The target was a bacterial BolA family transcriptional regulator.

Target sequence: MTFGEIRERIERELGEGTKAHIEGMPGVTADHVQGLIVSPQFEGKTMIACHRMVMQLFNTEIASNELHAFTFKTFTPEQYEQQFQQISVPGKG

Starting antibody Fv, numbered sequentially along each chain: VH: EVQLVESGGGLVKPGGSLRLSCAASGFTFSNYEMNWVRQAPGKGLEWVGRIELKIFGAPTDYAAPVKGRFTISRDDSKNTLYLQMNSLKSEDTAVYYCTTGGLYFNEPFALSYWGQGTLVTVSS VL: QSVLTQPPSVSGAPGQRVTISCTGSSSDSDDDYEVYWYQQLPGTAPKLIIYGNNQRPSGVPDRFSASKSGPSASLAITGLQAEDEADYYCQSVDDSGEFNIVFGTGTKVTVL

The two are predicted to dock like this:
Amino acid sequence: MTFGEIRERIERELGEGTKAHIEGMPGVTADHVQGLIVSPQFEGKTMIACHRMVMQLFNTEIASNELHAFTFKTFTPEQYEQQFQQISVPGKG
Amino acid sequence: EVQLVESGGGLVKPGGSLRLSCAASGFTFSNYEMNWVRQAPGKGLEWVGRIELKIFGAPTDYAAPVKGRFTISRDDSKNTLYLQMNSLKSEDTAVYYCTTGGLYFNEPFALSYWGQGTLVTVSS
Amino acid sequence: QSVLTQPPSVSGAPGQRVTISCTGSSSDSDDDYEVYWYQQLPGTAPKLIIYGNNQRPSGVPDRFSASKSGPSASLAITGLQAEDEADYYCQSVDDSGEFNIVFGTGTKVTVL
């Protein structure tokens, strides 16, 4: 899968307001992927539940070993804003 | 050849401070969540805390017994994990291990690679 | 605050099967959390032997297997060998409040 295909699937399947930032891991092969995922759909859910919501989108690619390593962190929009407020603000260039 | 080498352990009096280091090699350190796990002599494993990737803002989580007293930090330019321990108590006596998180999709909370540990003794 | 309870010890003769239980405090019966297993040989650091409830890292013999049903997980060692004599820990995650990684109480496996 390309990084764009991964991003598009996440943004499509997790619904309106979801933004995903997908890139390769530094110093490793292209089948190692990093992600930062912001979605209103994570509101009120545990971190483990949020990870499962993302992982289940890729069950086929995991089974075929097409997506081997995917490290990601999930945020609600509020959590993202609090975490990165001093560095960057969502929606500002 | 992943290697994790802890250092900085020793004898310290209650109320004292100590800083542990974990030198990492054989992998891209900045891609890994890092953890501290401790084991009191003759006892089981106890998670101390973790620090996540800098691309996520390097957030930290701590076990309740150490929260407010211990601080985990990382220096990705030096491939080094740190544990600052303040207000030490006798119950903090343990071997302290640094560990990596998992990279693989179905092991998000695995502790995949472990160092040899460094002994901290808190004794009056 | 979750606790993972393991028997303090199990024993078996070479070639036999032993099992180690790992039972969580059922704080909602809604625990789909994955269980991980570690082997700690005497005087050494722990080593990951099972992840994702039942998967083995490369280099771990297939005589190690694991399963999970609700709050209960189990590690099985078949064809028990002298080198399997070690302490074994299960591990899971509790994020019902603040994030916490929880280890089981530990089980000493003795080979007779």
């Amino acid at each position: 899968m390309t990084f764009g295909e991964i991003r598009e699937r996440i943004e499509r399947e997790l619904g309106e307001g979801t933004k995903a930032h997908i890139e390769g891991m530094p110093g490793v092969t292209a089948d190692h992927v990093q992600g930062l995922i912001v979605s209103p759909q994570f509101e009120g859910k545990t971190m483990i539940a949020c990870h499962r919501m993302v992982m289940q989108l890729f069950n086929t690619e995991i089974a075929s070993n097409e997506l081997h390593a995917f490290t990601f962190k999930t945020f609600t929009p509020e959590q993202y804003e609090q975490q990165f407020q001093q560095i960057s603000v969502p929606g500002k260039g | 050849e992943v290697q994790l080498v802890e250092s900085g352990g020793g004898l310290v009096k209650p109320g004292g401070s100590l800083r542990l280091s974990c030198a990492a090699s054989g992998f891209t350190f900045s891609n890994y969540e890092m953890n501290w796990v401790r084991q009191a002599p003759g006892k089981g494993l106890e998670w101390v805390g973790r620090i996540e990737l800098k691309i996520f803002g390097a957030p930290t989580d701590y076990a309740a017994p150490v929260k407010g007293r211990f601080t985990i930090s990382r220096d990705d330019s030096k491939n080094t994990l740190y544990l600052q321990m303040n207000s030490l108590k006798s119950e903090d006596t343990a071997v302290y291990y640094c560990t990596t998180g998992g990279l693989y999709f179905n092991e998000p909370f695995a502790l995949s690679y472990w160092g040899q540990g460094t002994l901290v003794t808190v004794s009056s | 605050q979750s606790v993972l309870t393991q028997p303090p010890s199990v024993s078996g003769a070479p070639g036999q099967r032993v099992t180690i239980s790992c039972t969580g405090s059922s704080s909602d019966s809604d625990d789909d959390y994955e269980v991980y297993w570690y082997q700690q040989l005497p005087g050494t650091a722990p080593k990951l032997i099972i992840y994702g409830n039942n998967q083995r890292p490369s280099g771990v013999p297939d005589r190690f297997s694991a399963s999970k049903s609700g709050p209960s997980a189990s590690l099985a060692i078949t064809g028990l060998q002298a080198e399997d004599e070690a302490d074994y820990y299960c591990q899971s995650v509790d994020d019902s409040g603040e994030f916490n990684i929880v280890f089981g109480t530990g089980t000493k496996v003795t080979v007779l």

All structures and changes in binding described here came from computational prediction, not from laboratory measurement.

In round 1, light D95R came out far behind the starting design, the initial baseline, in the prediction. Light Asp95, in CDR-L3, had rested against target Thr46 and Ile48 and hydrogen-bonded to the backbone of Met47 and Ile48. These residues mark the start of a helix, where exposed amides suit a small carboxylate. Arginine probably could not fill that role, and the variant could not be placed reliably.

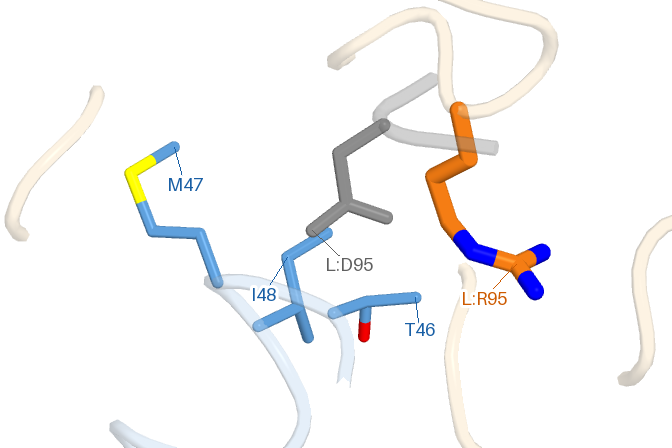
Light D95R is shown beside target Thr46, Met47 and Ile48, with the old side chain gray, the new one orange and target residues blue. In every panel, a dashed line is a polar contact in that particular model; the text follows the consensus of the predictions, so the two can differ.

Round 2, heavy P59L, finished about level with the baseline and was not kept. This CDR-H2 position traded contact with target Lys73 for contact with Gln83. Elsewhere, heavy Pro108 reached target His51 while light Asp32 left target Arg52, so gains and losses may have cancelled.

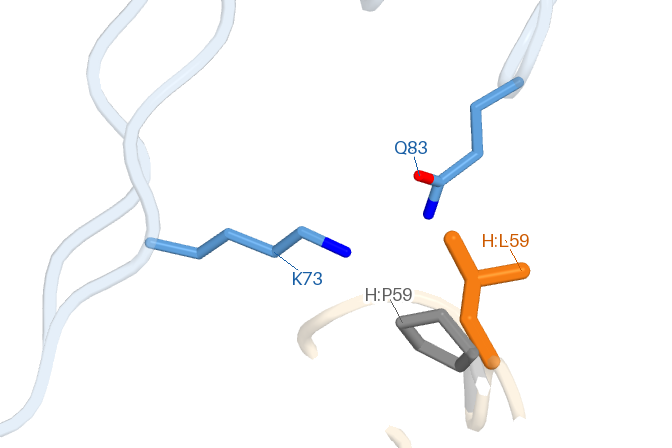
Heavy P59L is shown with target Lys73 and Gln83.

Light V93F came out behind in the prediction for round 3. Light Val93 had lain against target Ile48, a compact pairing of aliphatic side chains. No dependable pose emerged with phenylalanine, whose ring may have been too bulky.

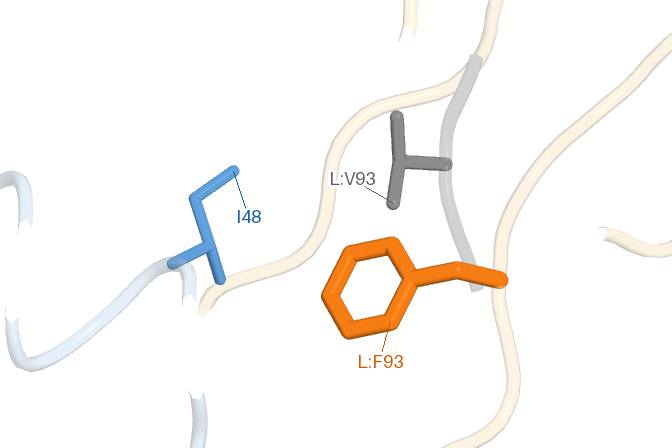
Light V93F is shown with target Ile48.

In round 4, heavy F56S fell far behind in the prediction. The ring of heavy Phe56 had covered target Gly35, Leu36, Thr71, Phe72 and Lys73, across the β-strands. Serine offers almost none of that nonpolar surface, which probably explains why the model no longer settled on a pose.

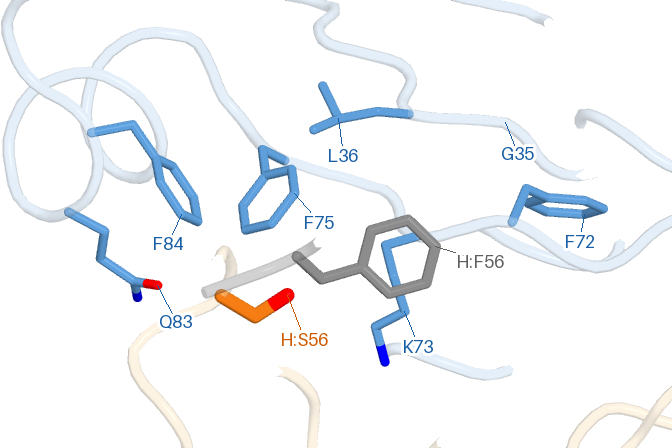
Heavy F56S is shown with target residues including Gly35, Leu36, Phe72 and Lys73.

Heavy Y104S, in round 5, left the prediction essentially unchanged and was set aside. Heavy Tyr104, in CDR-H3, had touched target His68 and Ala69, whereas serine made no lasting contact. The shifts at heavy Pro108 and light Asp32 from round 2 recurred. This aromatic ring apparently contributed little that could not be offset.

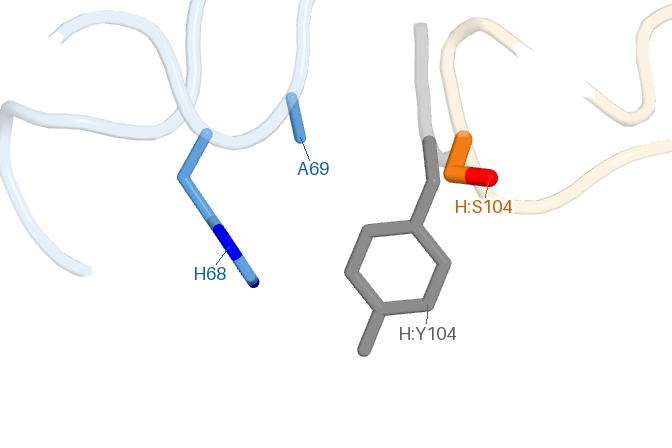
Heavy Y104S is shown with target His68 and Ala69.

Round 6 introduced heavy F105Y, which came out ahead in the prediction and became the baseline. Phenylalanine had contacted target Met55, Ile62 and Phe70, with a main-chain hydrogen bond to His68. Tyrosine kept Ile62 but otherwise lay against Leu67, His68 and Ala69. Heavy Pro108 also met target His51, and light Glu34 formed a salt bridge with target Arg52. The polar hydroxyl may have moved the ring and reseated the surrounding loops.

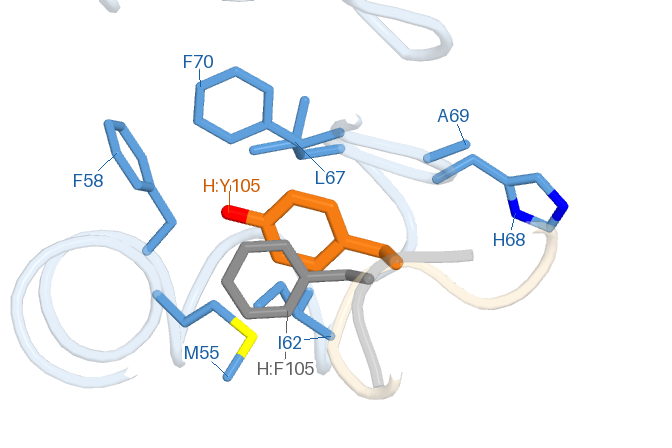
Heavy F105Y is shown with target residues including Met55, Ile62, Leu67, His68, Ala69 and Phe70.

Round 7 combined heavy Y32R, L53I and I55V with light V93F, and ended far behind in the prediction. Heavy Tyr32 had made no steady contact, but heavy Leu53 had touched target Thr71, heavy Ile55 target Gln34, and light Val93 target Ile48. With no trustworthy pose, the loss could not be apportioned, although V93F had already been unfavorable alone.

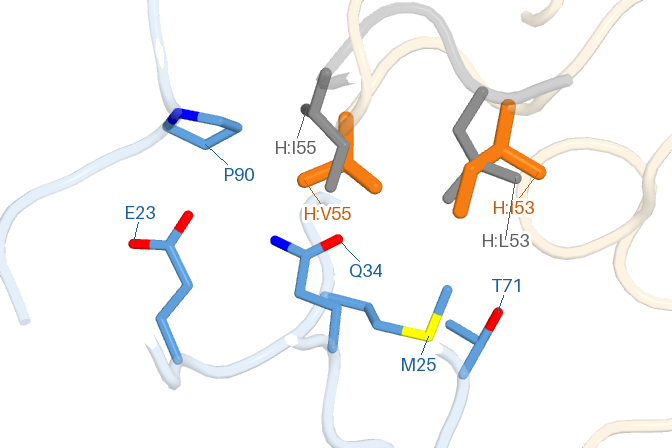
Heavy I55V and L53I are shown with target residues including Met25, Gln34 and Thr71.

With light G97P, round 8 came out ahead in the prediction and supplied a new baseline. Neither residue touched the target consistently, so contacts did not explain the gain. Proline restricts the backbone and may have steadied CDR-L3.

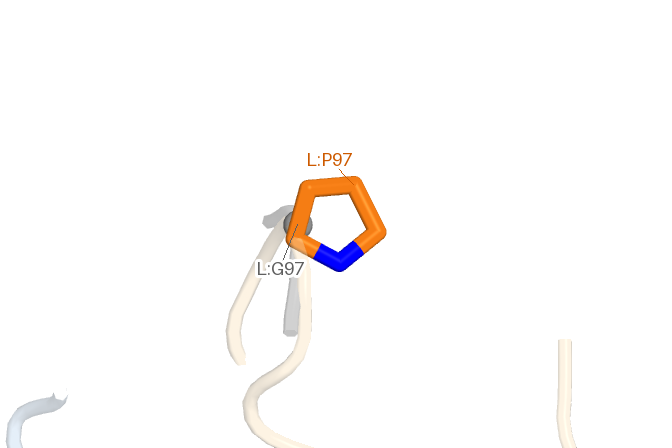
Light G97P is shown, with no target residue close enough to be drawn.

In round 9, light D95N came out behind in the prediction. Asparagine stayed against target Thr46 but lost the contact with Ile48 and the hydrogen bonds to the Met47 and Ile48 backbone. In this loop, the neutral amide seemed a poorer partner for the helix end than the carboxylate.

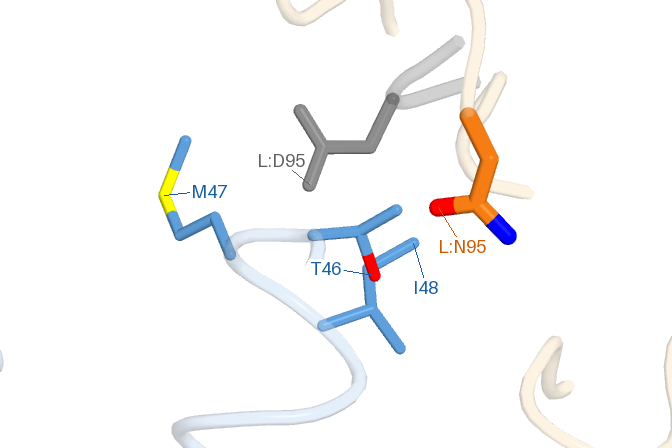
Light D95N is shown with target Thr46, Met47 and Ile48.

Round 10, heavy N106Q, roughly tied with the baseline and was not adopted. Heavy Asn106 had touched target Met55 and hydrogen-bonded to the backbone of His68 and Phe70. The longer glutamine lay against target Ile62 instead, and heavy Tyr105 regained a contact there that had lapsed. The new packing perhaps compensated for the lost bonds.

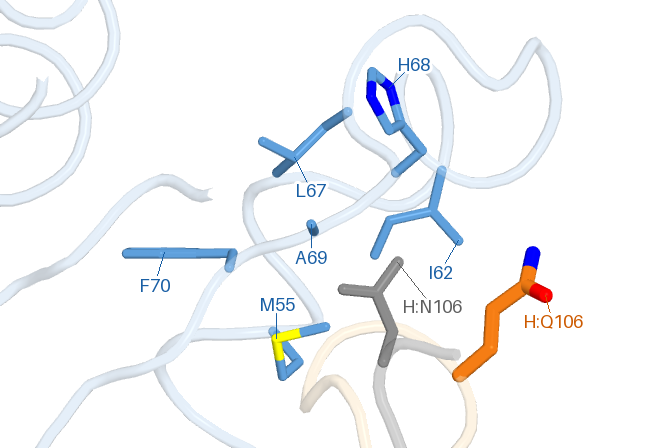
Heavy N106Q is shown with target Met55, Ile62, Leu67, His68, Ala69 and Phe70.

Round 11 joined heavy E107D to light D94P, D95N and S96T. The set came out ahead in the prediction and was carried forward. Heavy position 107 remained without steady contact, light Pro94 now grazed target Ile48, and light Thr96, like the serine before it, only brushed target Thr46. Light Asn95 lay against target Thr46 and Ile48, hydrogen-bonding to Thr46 in place of the helix backbone.

Nearby in CDR-L1, light Tyr33 gained packing and a hydrogen bond with target His51, and light Asp31 gained a backbone hydrogen bond to target Arg52. No single edit could be credited. Since D95N had lost ground alone, its effect probably depended on the surrounding loop.

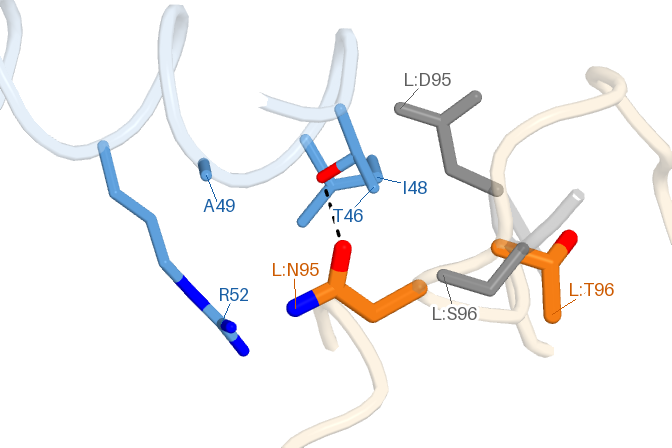
Light D95N and S96T are shown with target Thr46, Ile48, Ala49 and Arg52, the old binder laid onto the new pose.

Heavy F56L and P59I, together with light Y33H and N95D, put round 12 far behind in the prediction, without a credible pose. The edits disturbed both sides of the interface. Heavy Phe56 and Pro59 had covered the target strands around Lys73, while light Tyr33 and Asn95 had held the target stretch from Thr46 to Arg52. Shrinking the side chains at heavy 56 and light 33 was a plausible cause, but neither change was isolated.

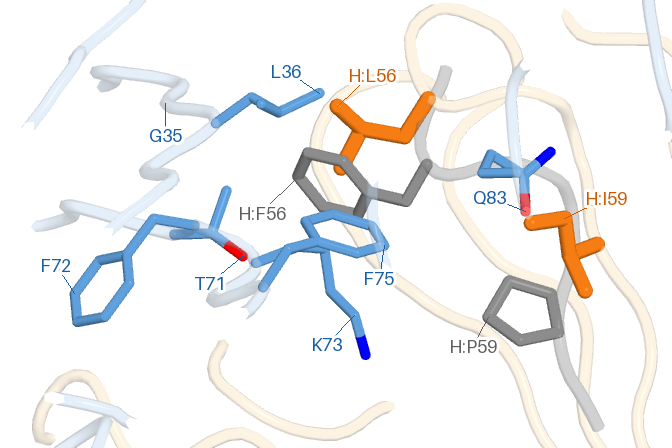
Heavy F56L and P59I are shown with target residues including Gly35, Leu36, Phe72 and Lys73.

In round 13, heavy N106F also came out far behind in the prediction, and its placement was uncertain. Heavy Asn106 had by then been hydrogen-bonding to the backbone of target Leu67, His68 and Phe70. Glutamine had lost such bonds without penalty, so the ring's bulk or lack of polarity was the likelier problem.

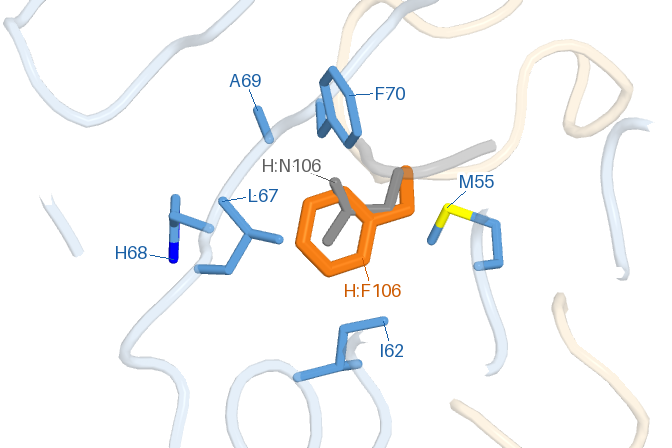
Heavy N106F is shown with target Met55, Ile62, Leu67, His68, Ala69 and Phe70.

Light T96P left round 14 far behind in the prediction, with no convincing pose. Threonine had only skimmed target Thr46, so lost contact explained little. Another proline, between light Pro94 and Pro97, may have distorted the loop carrying Asn95.

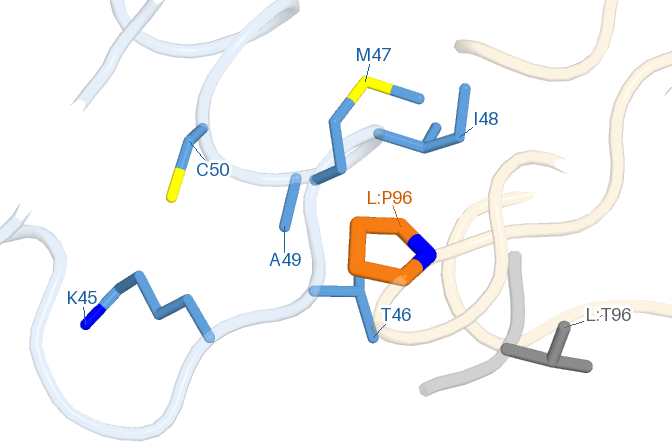
Light T96P is shown with target residues Lys45 to Cys50, the variant laid onto the earlier design's pose.

Round 15 tested heavy G57Y, which trailed far behind in the prediction. Tyrosine reached target Ile87 but gave up glycine's backbone hydrogen bond to target Gln83. Heavy Glu52 and Phe56 lost packing against target Lys73 and Gly35, respectively, and light Asp32 lost its backbone bond to target Arg52. The large side chain seemed to unseat CDR-H2.

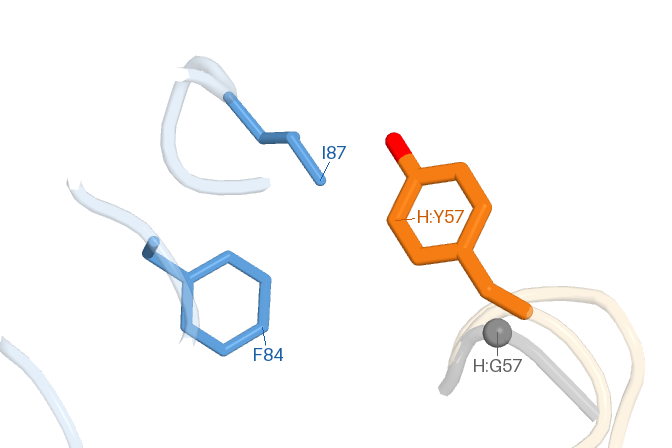
Heavy G57Y is shown with target Phe84 and Ile87, the old binder laid onto the new pose.

In round 16, heavy N31D came out far behind in the prediction. Heavy Asn31, in CDR-H1, had rested on target Met25 and hydrogen-bonded to the Pro26 backbone. Aspartate, which cannot donate to a carbonyl, only grazed these residues and Thr71. Light Asp32 gained packing on target Arg52, but heavy Pro59 and light Asp31 and Tyr33 each lost contact, suggesting a wider shift.

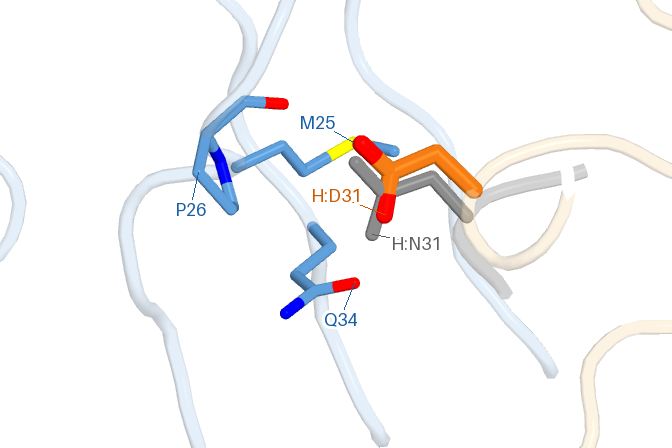
Heavy N31D is shown with target Met25, Pro26 and Gln34.

The best design was therefore that of round 11, carrying heavy F105Y and E107D and light D94P, D95N, S96T and G97P. It came out far ahead of the start in the prediction, with a moderately confident interface.

Final sequence: VH: EVQLVESGGGLVKPGGSLRLSCAASGFTFSNYEMNWVRQAPGKGLEWVGRIELKIFGAPTDYAAPVKGRFTISRDDSKNTLYLQMNSLKSEDTAVYYCTTGGLYYNDPFALSYWGQGTLVTVSS VL: QSVLTQPPSVSGAPGQRVTISCTGSSSDSDDDYEVYWYQQLPGTAPKLIIYGNNQRPSGVPDRFSASKSGPSASLAITGLQAEDEADYYCQSVPNTPEFNIVFGTGTKVTVL

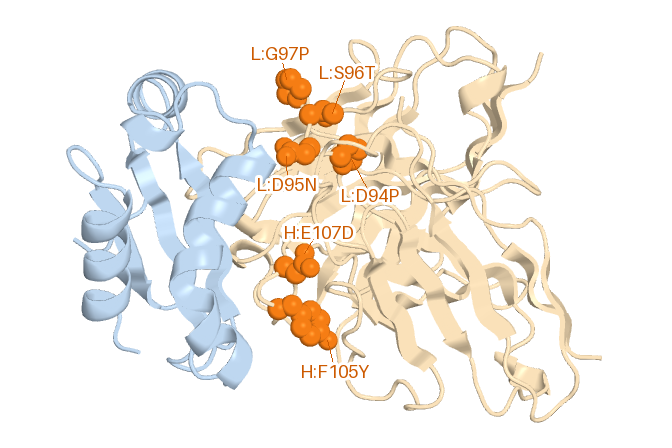
The final complex is shown with the target pale blue, the binder pale orange and side chains that differ from the start as orange spheres.

On the target's strands, the predictions favored a large nonpolar ring at heavy 56, with glycine at heavy 57 and a hydrogen-bond donor at heavy 31 facing target Pro26. Heavy Glu52 paired with target Lys73, although it was never varied. In CDR-H3, an amide suited heavy 106, and tyrosine was preferred at heavy 105 even though it held no steady contact in the final model.

Along the target's helix, the favored design placed compact light Val93 against Ile48, light Tyr33 against His51 and Arg52, and the untested heavy Phe109 and light Phe99 against Met47. Light 95 called for a small polar side chain, aspartate in the earlier loop and asparagine in the remodelled one, supported by proline at light 97. The predictions disfavored bulky rings at light 93 and heavy 57 and 106, serine at heavy 56, arginine at light 95, aspartate at heavy 31 and proline at light 96.